The target is a DUF192 domain-containing protein from Candidatus Colwellbacteria.

Target sequence: MKEIELYLKNRRLTVELADTLPRKAKGLMFRKKLESGKGMLFVFKKNQSIPIWMFGMRIPIDIIWINSAKEVVHIERDVEPCTSMHCPIMKSQTPSQYVLEVNAGLSNELGLTINELVSFNLI

Starting binder sequence: NMTEQDRKDYDELKELMDQLFTNEPFSLETAKRAVKKGREAIESGDFSPETRRQLEKALSDVEKNSGNDELFVIYTGWLVAKVIKALAQ

Co-folded model of the target and the binder:
Amino acid sequence: MKEIELYLKNRRLTVELADTLPRKAKGLMFRKKLESGKGMLFVFKKNQSIPIWMFGMRIPIDIIWINSAKEVVHIERDVEPCTSMHCPIMKSQTPSQYVLEVNAGLSNELGLTINELVSFNLI
Amino acid sequence: NMTEQDRKDYDELKELMDQLFTNEPFSLETAKRAVKKGREAIESGDFSPETRRQLEKALSDVEKNSGNDELFVIYTGWLVAKVIKALAQ
Repeated sequence: MKEIELYLKNRRLTVELADTLPRKAKGLMFRKKLESGKGMLFVFKKNQSIPIWMFGMRIPIDIIWINSAKEVVHIERDVEPCTSMHCPIMKSQTPSQYVLEVNAGLSNELGLTINELVSFNLI
Repeated sequence: NMTEQDRKDYDELKELMDQLFTNEPFSLETAKRAVKKGREAIESGDFSPETRRQLEKALSDVEKNSGNDELFVIYTGWLVAKVIKALAQ
């Protein structure tokens, strides 16, 4: 699995890239844990309304939508895994090109807010 | 309790869902087959009105995004997962 370094405010993360169709469809489903300092960055081809849901998830997470300029445009904090048919789809009203998923609580710990820059290179 | 048709649909959709989530190169043809099978299972299944409404909305989301491969695949996986869940209830 390809990984890159990403900075969320002053916190360095090592994130897996979901840059293929299967990886984007699966995401973090079925993972029993996400190690501290780890996450997943979903990489889409264009700025668009990216839907995210919590089906198959086993851990709570923070979900961070990031636009093509690498700015945070929407945050869902402490999102619980789905149970049963009630698995709502979450979207940013503002277009995004990336979605970052990390352990629940990290965004609050860092005081992450809308319009903050996220630093990473996809080379 | 599932009917025989519901059991067949459940098994086929589970296989298609596994194919959609593999790390192997993905075929849009697999996603198209999954949508077709999902639609057929929705039509033949016996669901509560609320469950049918949720399934029809999931199918609609797939169809609305058929021109965007990234979103089509995502919504297709979600459709299949919902149909599987509904058949198991």

All structures and binding outcomes here are computed, and none comes from a measurement.

Binder Phe21, in helix 1, rests against target Ala25, Lys26 and Met29. What does Phe21Asp do?

Prediction: The modelled interface deteriorates, so the starting sequence remains the working design. Asp21 forms a salt bridge with target Lys26 but leaves Ala25 and Met29. The charge pair probably cannot repay the lost nonpolar contact.

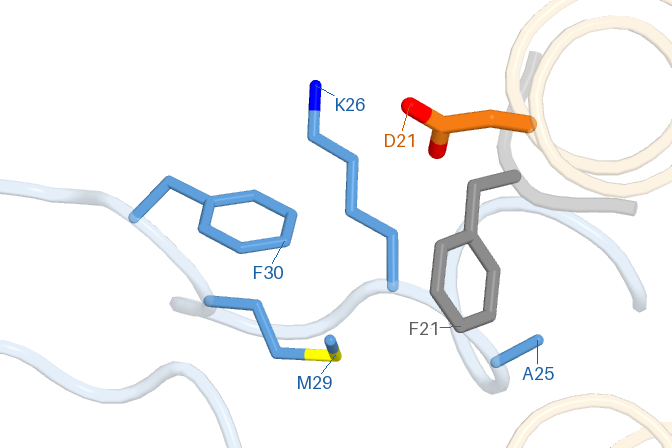
Phe21Asp, with the old side chain in gray, the new in orange, and target Ala25, Lys26, Met29 and Phe30 in blue. In every panel, a dashed line is a polar contact in that particular model; the text follows the consensus of the predictions, so the two can differ.

Binder Glu15 has no stable target contact, while Ile74, in helix 4, touches target Phe44. How does Glu15Ala with Ile74Pro fare?

Prediction: Predicted affinity increases, and both changes enter the working design. Ala15 stays off the target, and Pro74 meets target Pro51. The binder shifts, bringing its Met17 to target Phe55 and its Phe21 to target Trp53 and Phe55. This added hydrophobic contact may explain the gain, though neither change is tested alone.

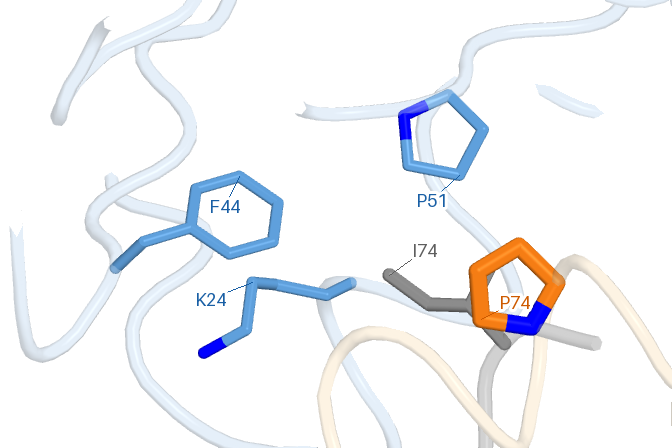
Ile74Pro beside target Lys24, Phe44 and Pro51.

Binder loop residue Phe26 covers target Leu21, Pro22 and Ala25. Binder Tyr75 touches target Pro51 and Ile89 and hydrogen-bonds to Lys91. What follows from Phe26Val with Tyr75Phe?

Prediction: This variant is predicted to bind worse. Val26 makes no lasting contact, and Phe75 meets target Pro51 and Trp53 without the hydrogen bond. The binder moves, and helix 1 loses contacts with target Trp53 and Phe55. Any of these losses could contribute.

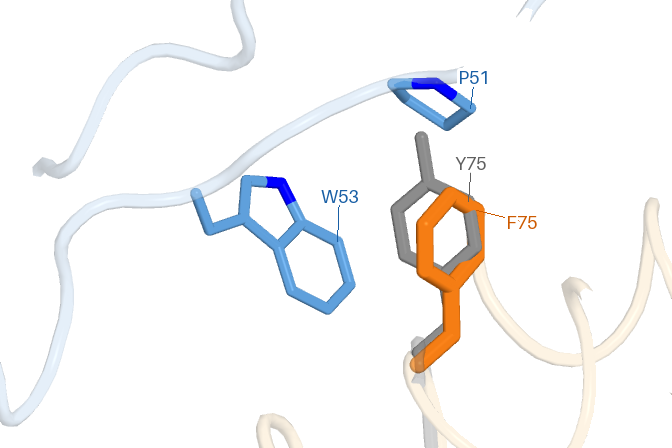
Tyr75Phe near target Pro51 and Trp53, with the old binder overlaid on the new pose.

Binder Phe21 now touches target Ala25, Met29, Trp53 and Phe55. Binder Glu70 lies against target Phe44, pairs with the charge of Lys24, and hydrogen-bonds to Gln48 and the Lys45 backbone. What about Phe21Trp with Glu70Phe?

Prediction: The pair is predicted to be strongly deleterious. The binder can no longer be placed reliably, so its new contacts are unknown. Losing the glutamate's polar network is a plausible cause, but the bulkier tryptophan may also matter.

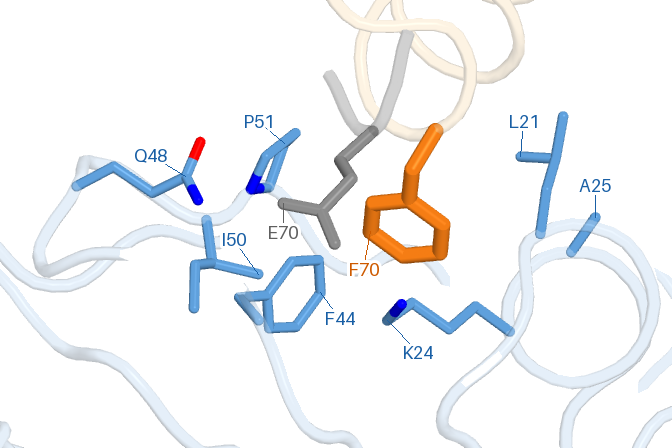
Glu70Phe among target residues including Lys24, Phe44 and Gln48.

Binder Glu50, in helix 3, has no consistent target partner. Does Glu50Asp make a difference?

Prediction: Predicted affinity decreases. Asp50 hydrogen-bonds to target His86, but the binder repositions, and its Met17 and Phe21 lose their aromatic partners. The new bond seems to be worth less than that packing.

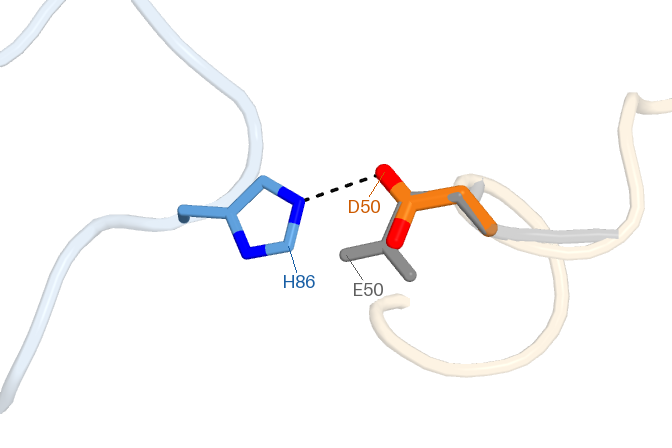
Glu50Asp near target His86, with the old binder superimposed on the new pose.

The ring of binder Phe21 spans target Ala25, Met29, Trp53 and Phe55. How does Phe21Met compare?

Prediction: The change is expected to reduce affinity. In a shifted pose, Met21 keeps only target Met29. A flexible chain apparently covers this patch less well than a flat ring, even though both are hydrophobic.

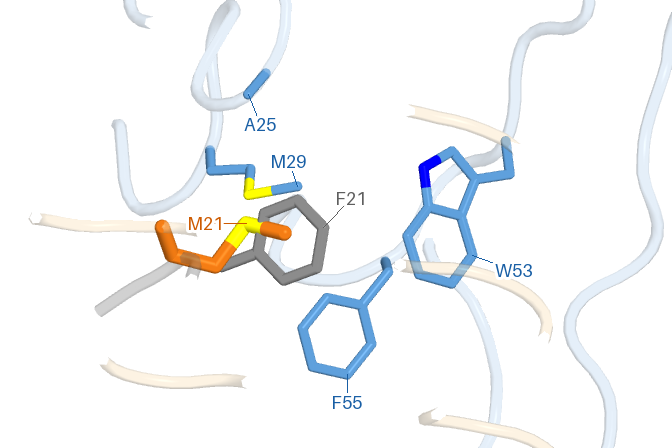
Phe21Met with target Ala25, Met29, Trp53 and Phe55.

Binder Tyr75 reaches from helix 4 to target Pro51, Ile89 and Lys91. What is the effect of Tyr75Val?

Prediction: The modelled interface deteriorates. Val75 only grazes target Pro51, and the binder settles differently. Valine is probably too short to fill the ring's place, and its side chain cannot hydrogen-bond.

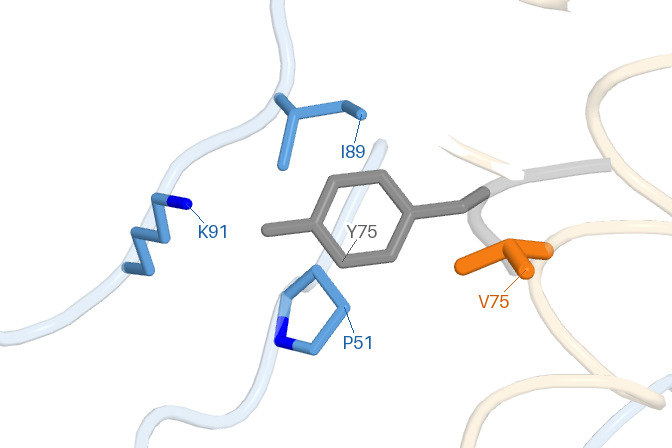
Tyr75Val with target Pro51, Ile89 and Lys91.

What happens when Phe21Ile and Tyr75Phe replace both the binder ring on target Ala25, Met29, Trp53 and Phe55 and the tyrosine bonded to target Lys91?

Prediction: The variant is predicted to bind worse. The pose changes, leaving Ile21 on target Ala25 and Lys26, and Phe75 on target Pro51, Trp53 and Ile89. Reduced coverage at position 21, the missing hydroxyl, or both may be responsible.

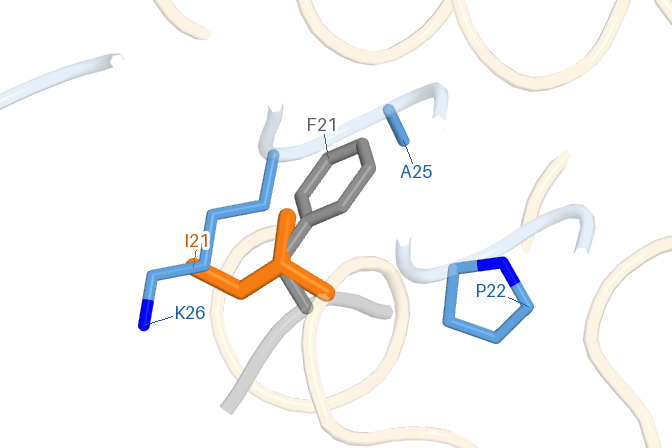
Phe21Ile near target Pro22, Ala25 and Lys26, with the old binder overlaid on the new pose.

Binder Phe26 lies on target Leu21, Pro22 and Ala25, whereas binder Asp61, in helix 3, makes no stable contact. What comes of Phe26Glu with Asp61Glu?

Prediction: The modelled interface improves, and both changes are kept. Glu26 has no regular partner, but Glu61 reaches target Ile89. As the binder shifts, its Glu24 meets target Thr20 and Pro22, and its Phe21 trades target Met29 and Trp53 for Lys26. The new placement may fit better overall, but neither change can be credited separately.

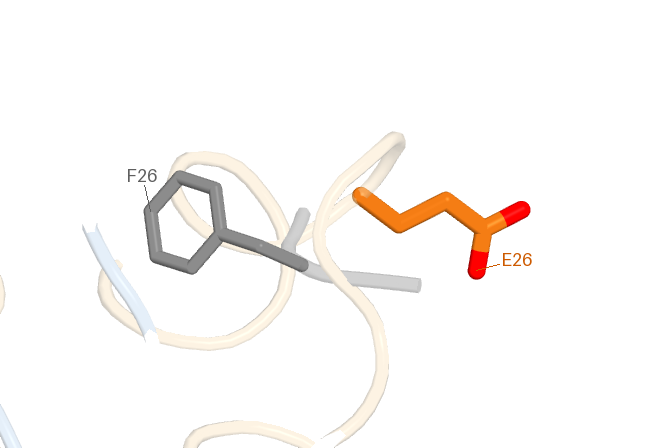
Phe26Glu, with the old binder overlaid on the new pose and no target residue near enough to draw.

Binder Trp78, in helix 4, contacts target Trp53, Phe55 and Ile89. How does Trp78Leu fare?

Prediction: The change is expected to enhance affinity and joins the working design. Leu78 keeps target Trp53 and Phe55 and gives up Ile89. It may fit more easily against the two rings, although the contacts alone do not explain the gain.

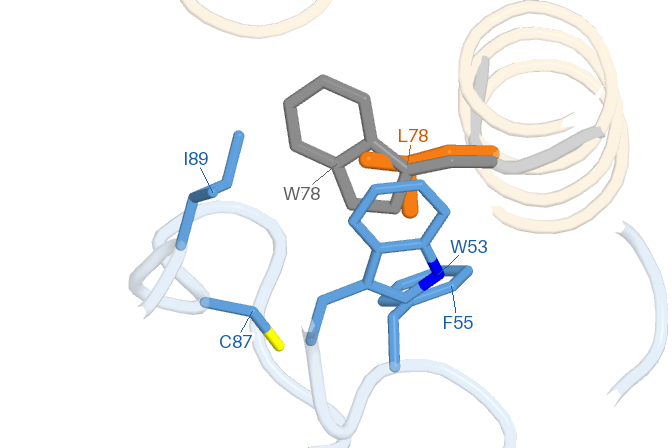
Trp78Leu with target Trp53, Phe55, Cys87 and Ile89.

Binder Glu50 now hydrogen-bonds to target His86, and binder Val73, in helix 4, touches target Leu21. What do Glu50Gln and Val73Tyr do together?

Prediction: Predicted affinity decreases. Gln50 lets go of target His86. Tyr73 spreads over target Leu21, Pro22 and Ala25, while binder Pro74 loses target Lys24 and Ala25. The large ring may displace its neighbor, and the lost histidine contact may add to the cost.

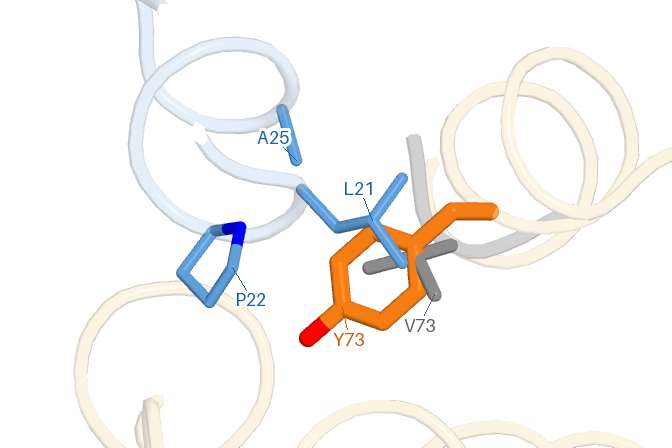
Val73Tyr beside target Leu21, Pro22 and Ala25.

With binder Glu50 bonded to target His86 and binder Ala81, in helix 4, against target Phe55, what follows from Glu50Asp and Ala81Ser?

Prediction: The pair is predicted to be neutral and is not adopted. Asp50 retains the hydrogen bond, and Ser81 still touches target Phe55, which probably explains the tolerance. Glu50Asp was predicted to be deleterious earlier, so its effect may depend on the pose or the accompanying change.

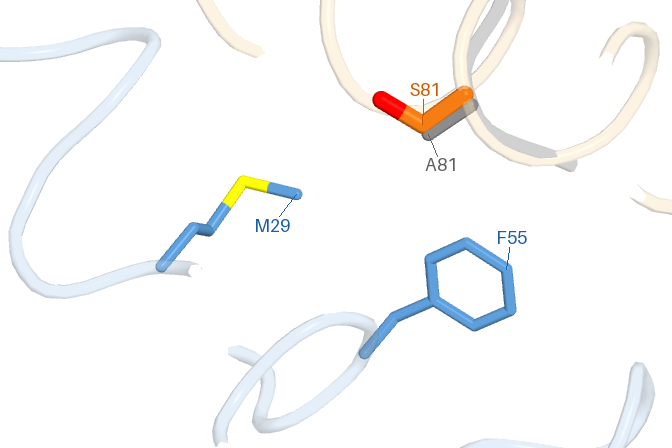
Ala81Ser near target Met29 and Phe55.

In helix 4, binder Asp69 touches target Leu21. Binder Lys82 lies along target Phe55 and Met85, hydrogen-bonding to the latter's backbone. What about Asp69Lys with Lys82Arg?

Prediction: This combination is expected to reduce affinity. Both new residues preserve those contacts, but Lys69 brings a positive charge close to target Lys45. Repulsion is a likely cause, though a cost from arginine cannot be excluded.

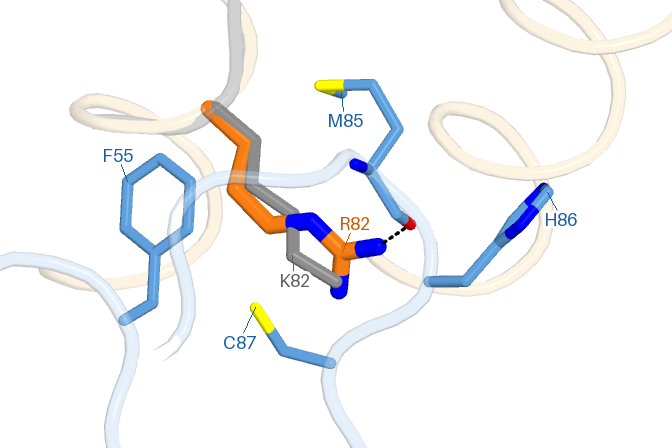
Lys82Arg with target Phe55, Met85, His86 and Cys87.

Binder Ser27, in helix 2, sits against target Pro22, and binder Val73 against target Leu21. How does Ser27Tyr with Val73Leu turn out?

Prediction: The modelled interface deteriorates sharply. Tyr27 finds no stable partner, while Leu73 stays on target Leu21. Binder Glu24 leaves target Thr20, and binder Glu50 and Gln54 lose their hydrogen bonds to target His86. Added bulk at one edge may disturb the fit elsewhere.

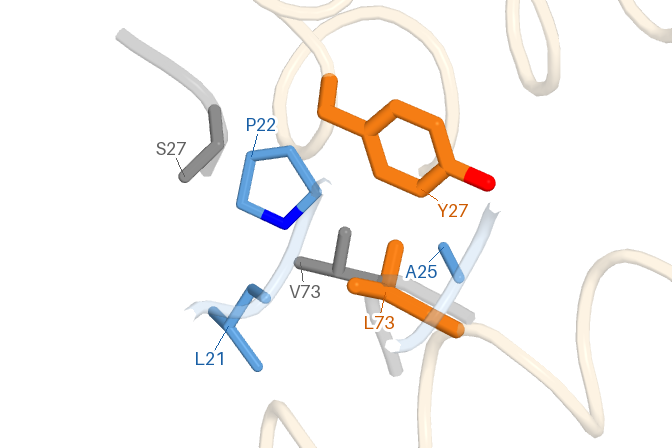
Ser27Tyr and Val73Leu near target Leu21, Pro22 and Ala25.

Binder Asp69 contacts target Leu21 from the start of helix 4. What does Asp69Pro do?

Prediction: Predicted affinity is about the same, and the working design keeps aspartate. Pro69 still touches target Leu21. Proline is often tolerated in a helix's first turn, and this contact does not appear to need a negative charge.

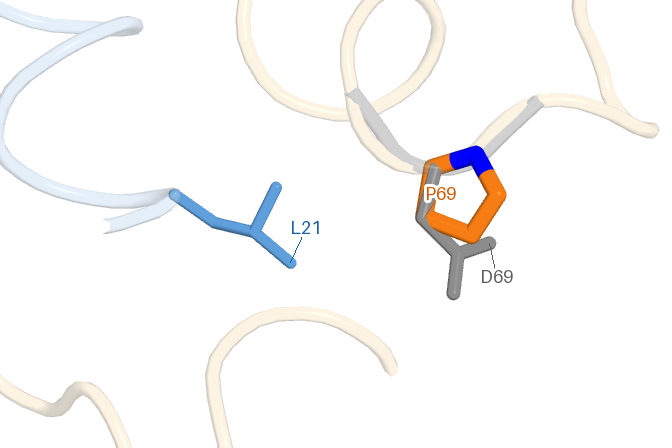
Asp69Pro beside target Leu21.

Binder Lys82 combines contact with target Phe55 and Met85 with a hydrogen bond to the Met85 backbone. What is the effect of Lys82Trp?

Prediction: The variant is predicted to bind far worse. Trp82 touches target Phe55 and Cys87 but loses Met85, as does binder Leu55. A rigid ring probably cannot reproduce lysine's slender nonpolar stem and hydrogen-bonding tip.

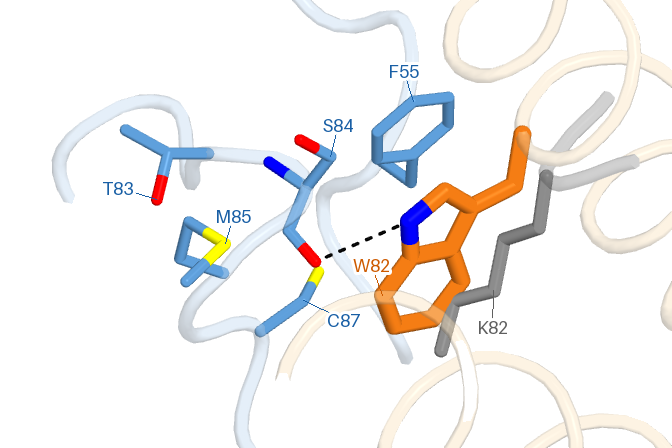
Lys82Trp among target residues including Phe55, Met85 and Cys87.

Binder Glu50 engages target His86, while binder Glu70 holds target Lys24, Phe44, Lys45 and Gln48. What comes of Glu50Tyr with Glu70Thr?

Prediction: Predicted affinity decreases greatly, and no dependable binding arrangement emerges. Threonine is short and uncharged, so it probably cannot sustain the network around position 70, but the tyrosine may share the blame.

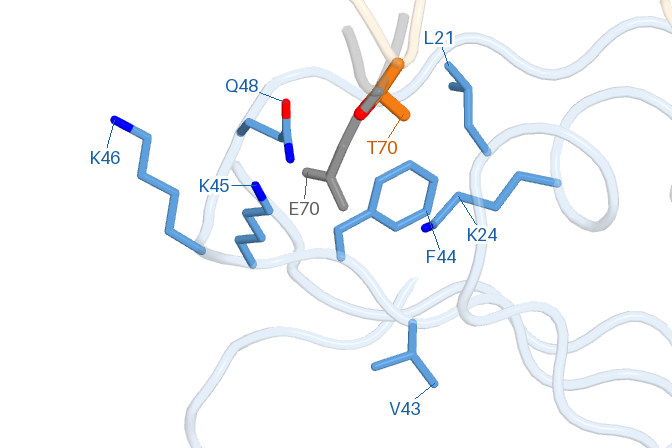
Glu70Thr among target residues including Lys24, Phe44, Lys45 and Gln48.

Binder Gln54, in helix 3, touches target Met85 and hydrogen-bonds to His86. Binder Leu78 rests on target Trp53 and Phe55. How do Gln54Met and Leu78Val fare together?

Prediction: They are predicted to be strongly deleterious. Met54 keeps both neighbors without the hydrogen bond, and Val78 touches target Trp53 and Ile89 but not Phe55. Either the lost bond or valine's shorter reach could matter.

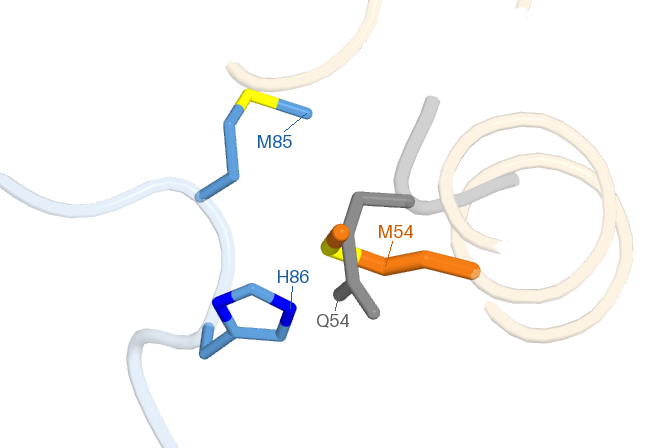
Gln54Met beside target Met85 and His86.

Binder Asp69 meets target Leu21, and binder Leu78 meets target Trp53 and Phe55. What happens with Asp69Asn and Leu78Phe?

Prediction: The pair is predicted to be neutral and is not carried forward. Asn69 only brushes target Leu21, while Phe78 adds target Cys87 and Ile89 to the existing contacts. Hydrogen bonds from binder Glu50 to target His86 and from binder Lys85 to the target Thr83 backbone disappear, so gains and losses may cancel.

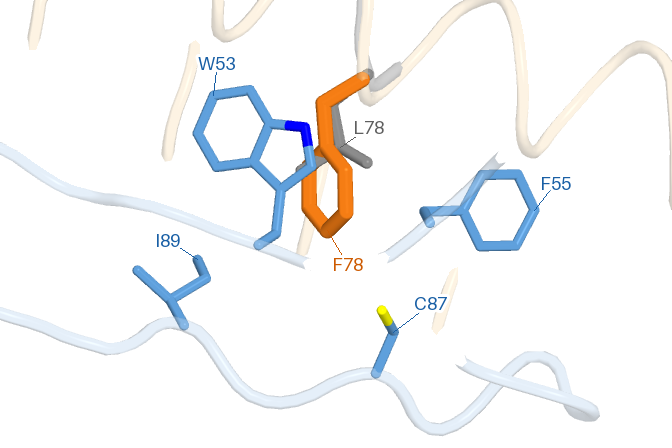
Leu78Phe with target Trp53, Phe55, Cys87 and Ile89.

The best design overall carries Glu15Ala, Phe26Glu, Asp61Glu, Ile74Pro and Trp78Leu. Its interface is confidently modelled, and it is predicted to bind far better than the start.

Final binder sequence: NMTEQDRKDYDELKALMDQLFTNEPESLETAKRAVKKGREAIESGDFSPETRRQLEKALSEVEKNSGNDELFVPYTGLLVAKVIKALAQ

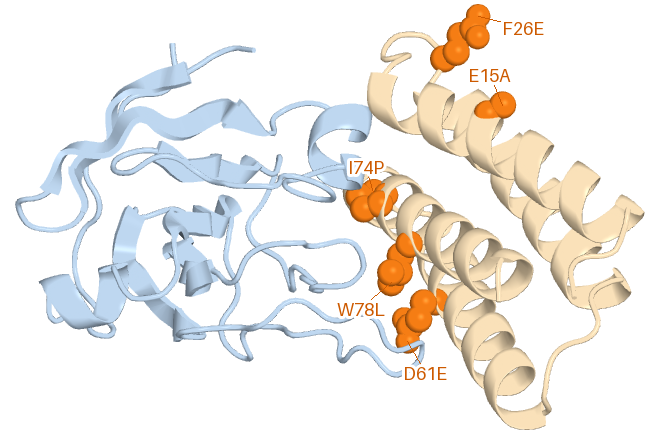
The final complex, with the target in pale blue, the binder in pale orange, and side chains that differ from the start as orange spheres.

For this target, the predictions favor a hydrophobic face on binder helix 4: compact Val73 on target Leu21, and Leu71, Pro74, Tyr75, Leu78 and Ala81 along target Pro51, Trp53 and Phe55. Position 75 favors tyrosine over valine, and position 78 leucine over tryptophan, with phenylalanine apparently tolerated. In helix 1, Phe21 is preferred to every replacement tried.

Polar anchors flank this face. The predictions favor binder Glu70 against target Lys24, Lys45 and Gln48, and a slender donor such as binder Lys82 at the target Met85 backbone. Binder positions 50 and 54 supply hydrogen bonds to target His86, while position 69 accepts some variety.

The predictions disfavor tryptophan at binder position 82. Less certainly, because the changes come in pairs, they also argue against replacing Glu70, placing a positive charge at 69, adding bulk at 27 and 73, and combining a nonpolar residue at 54 with a shorter one at 78.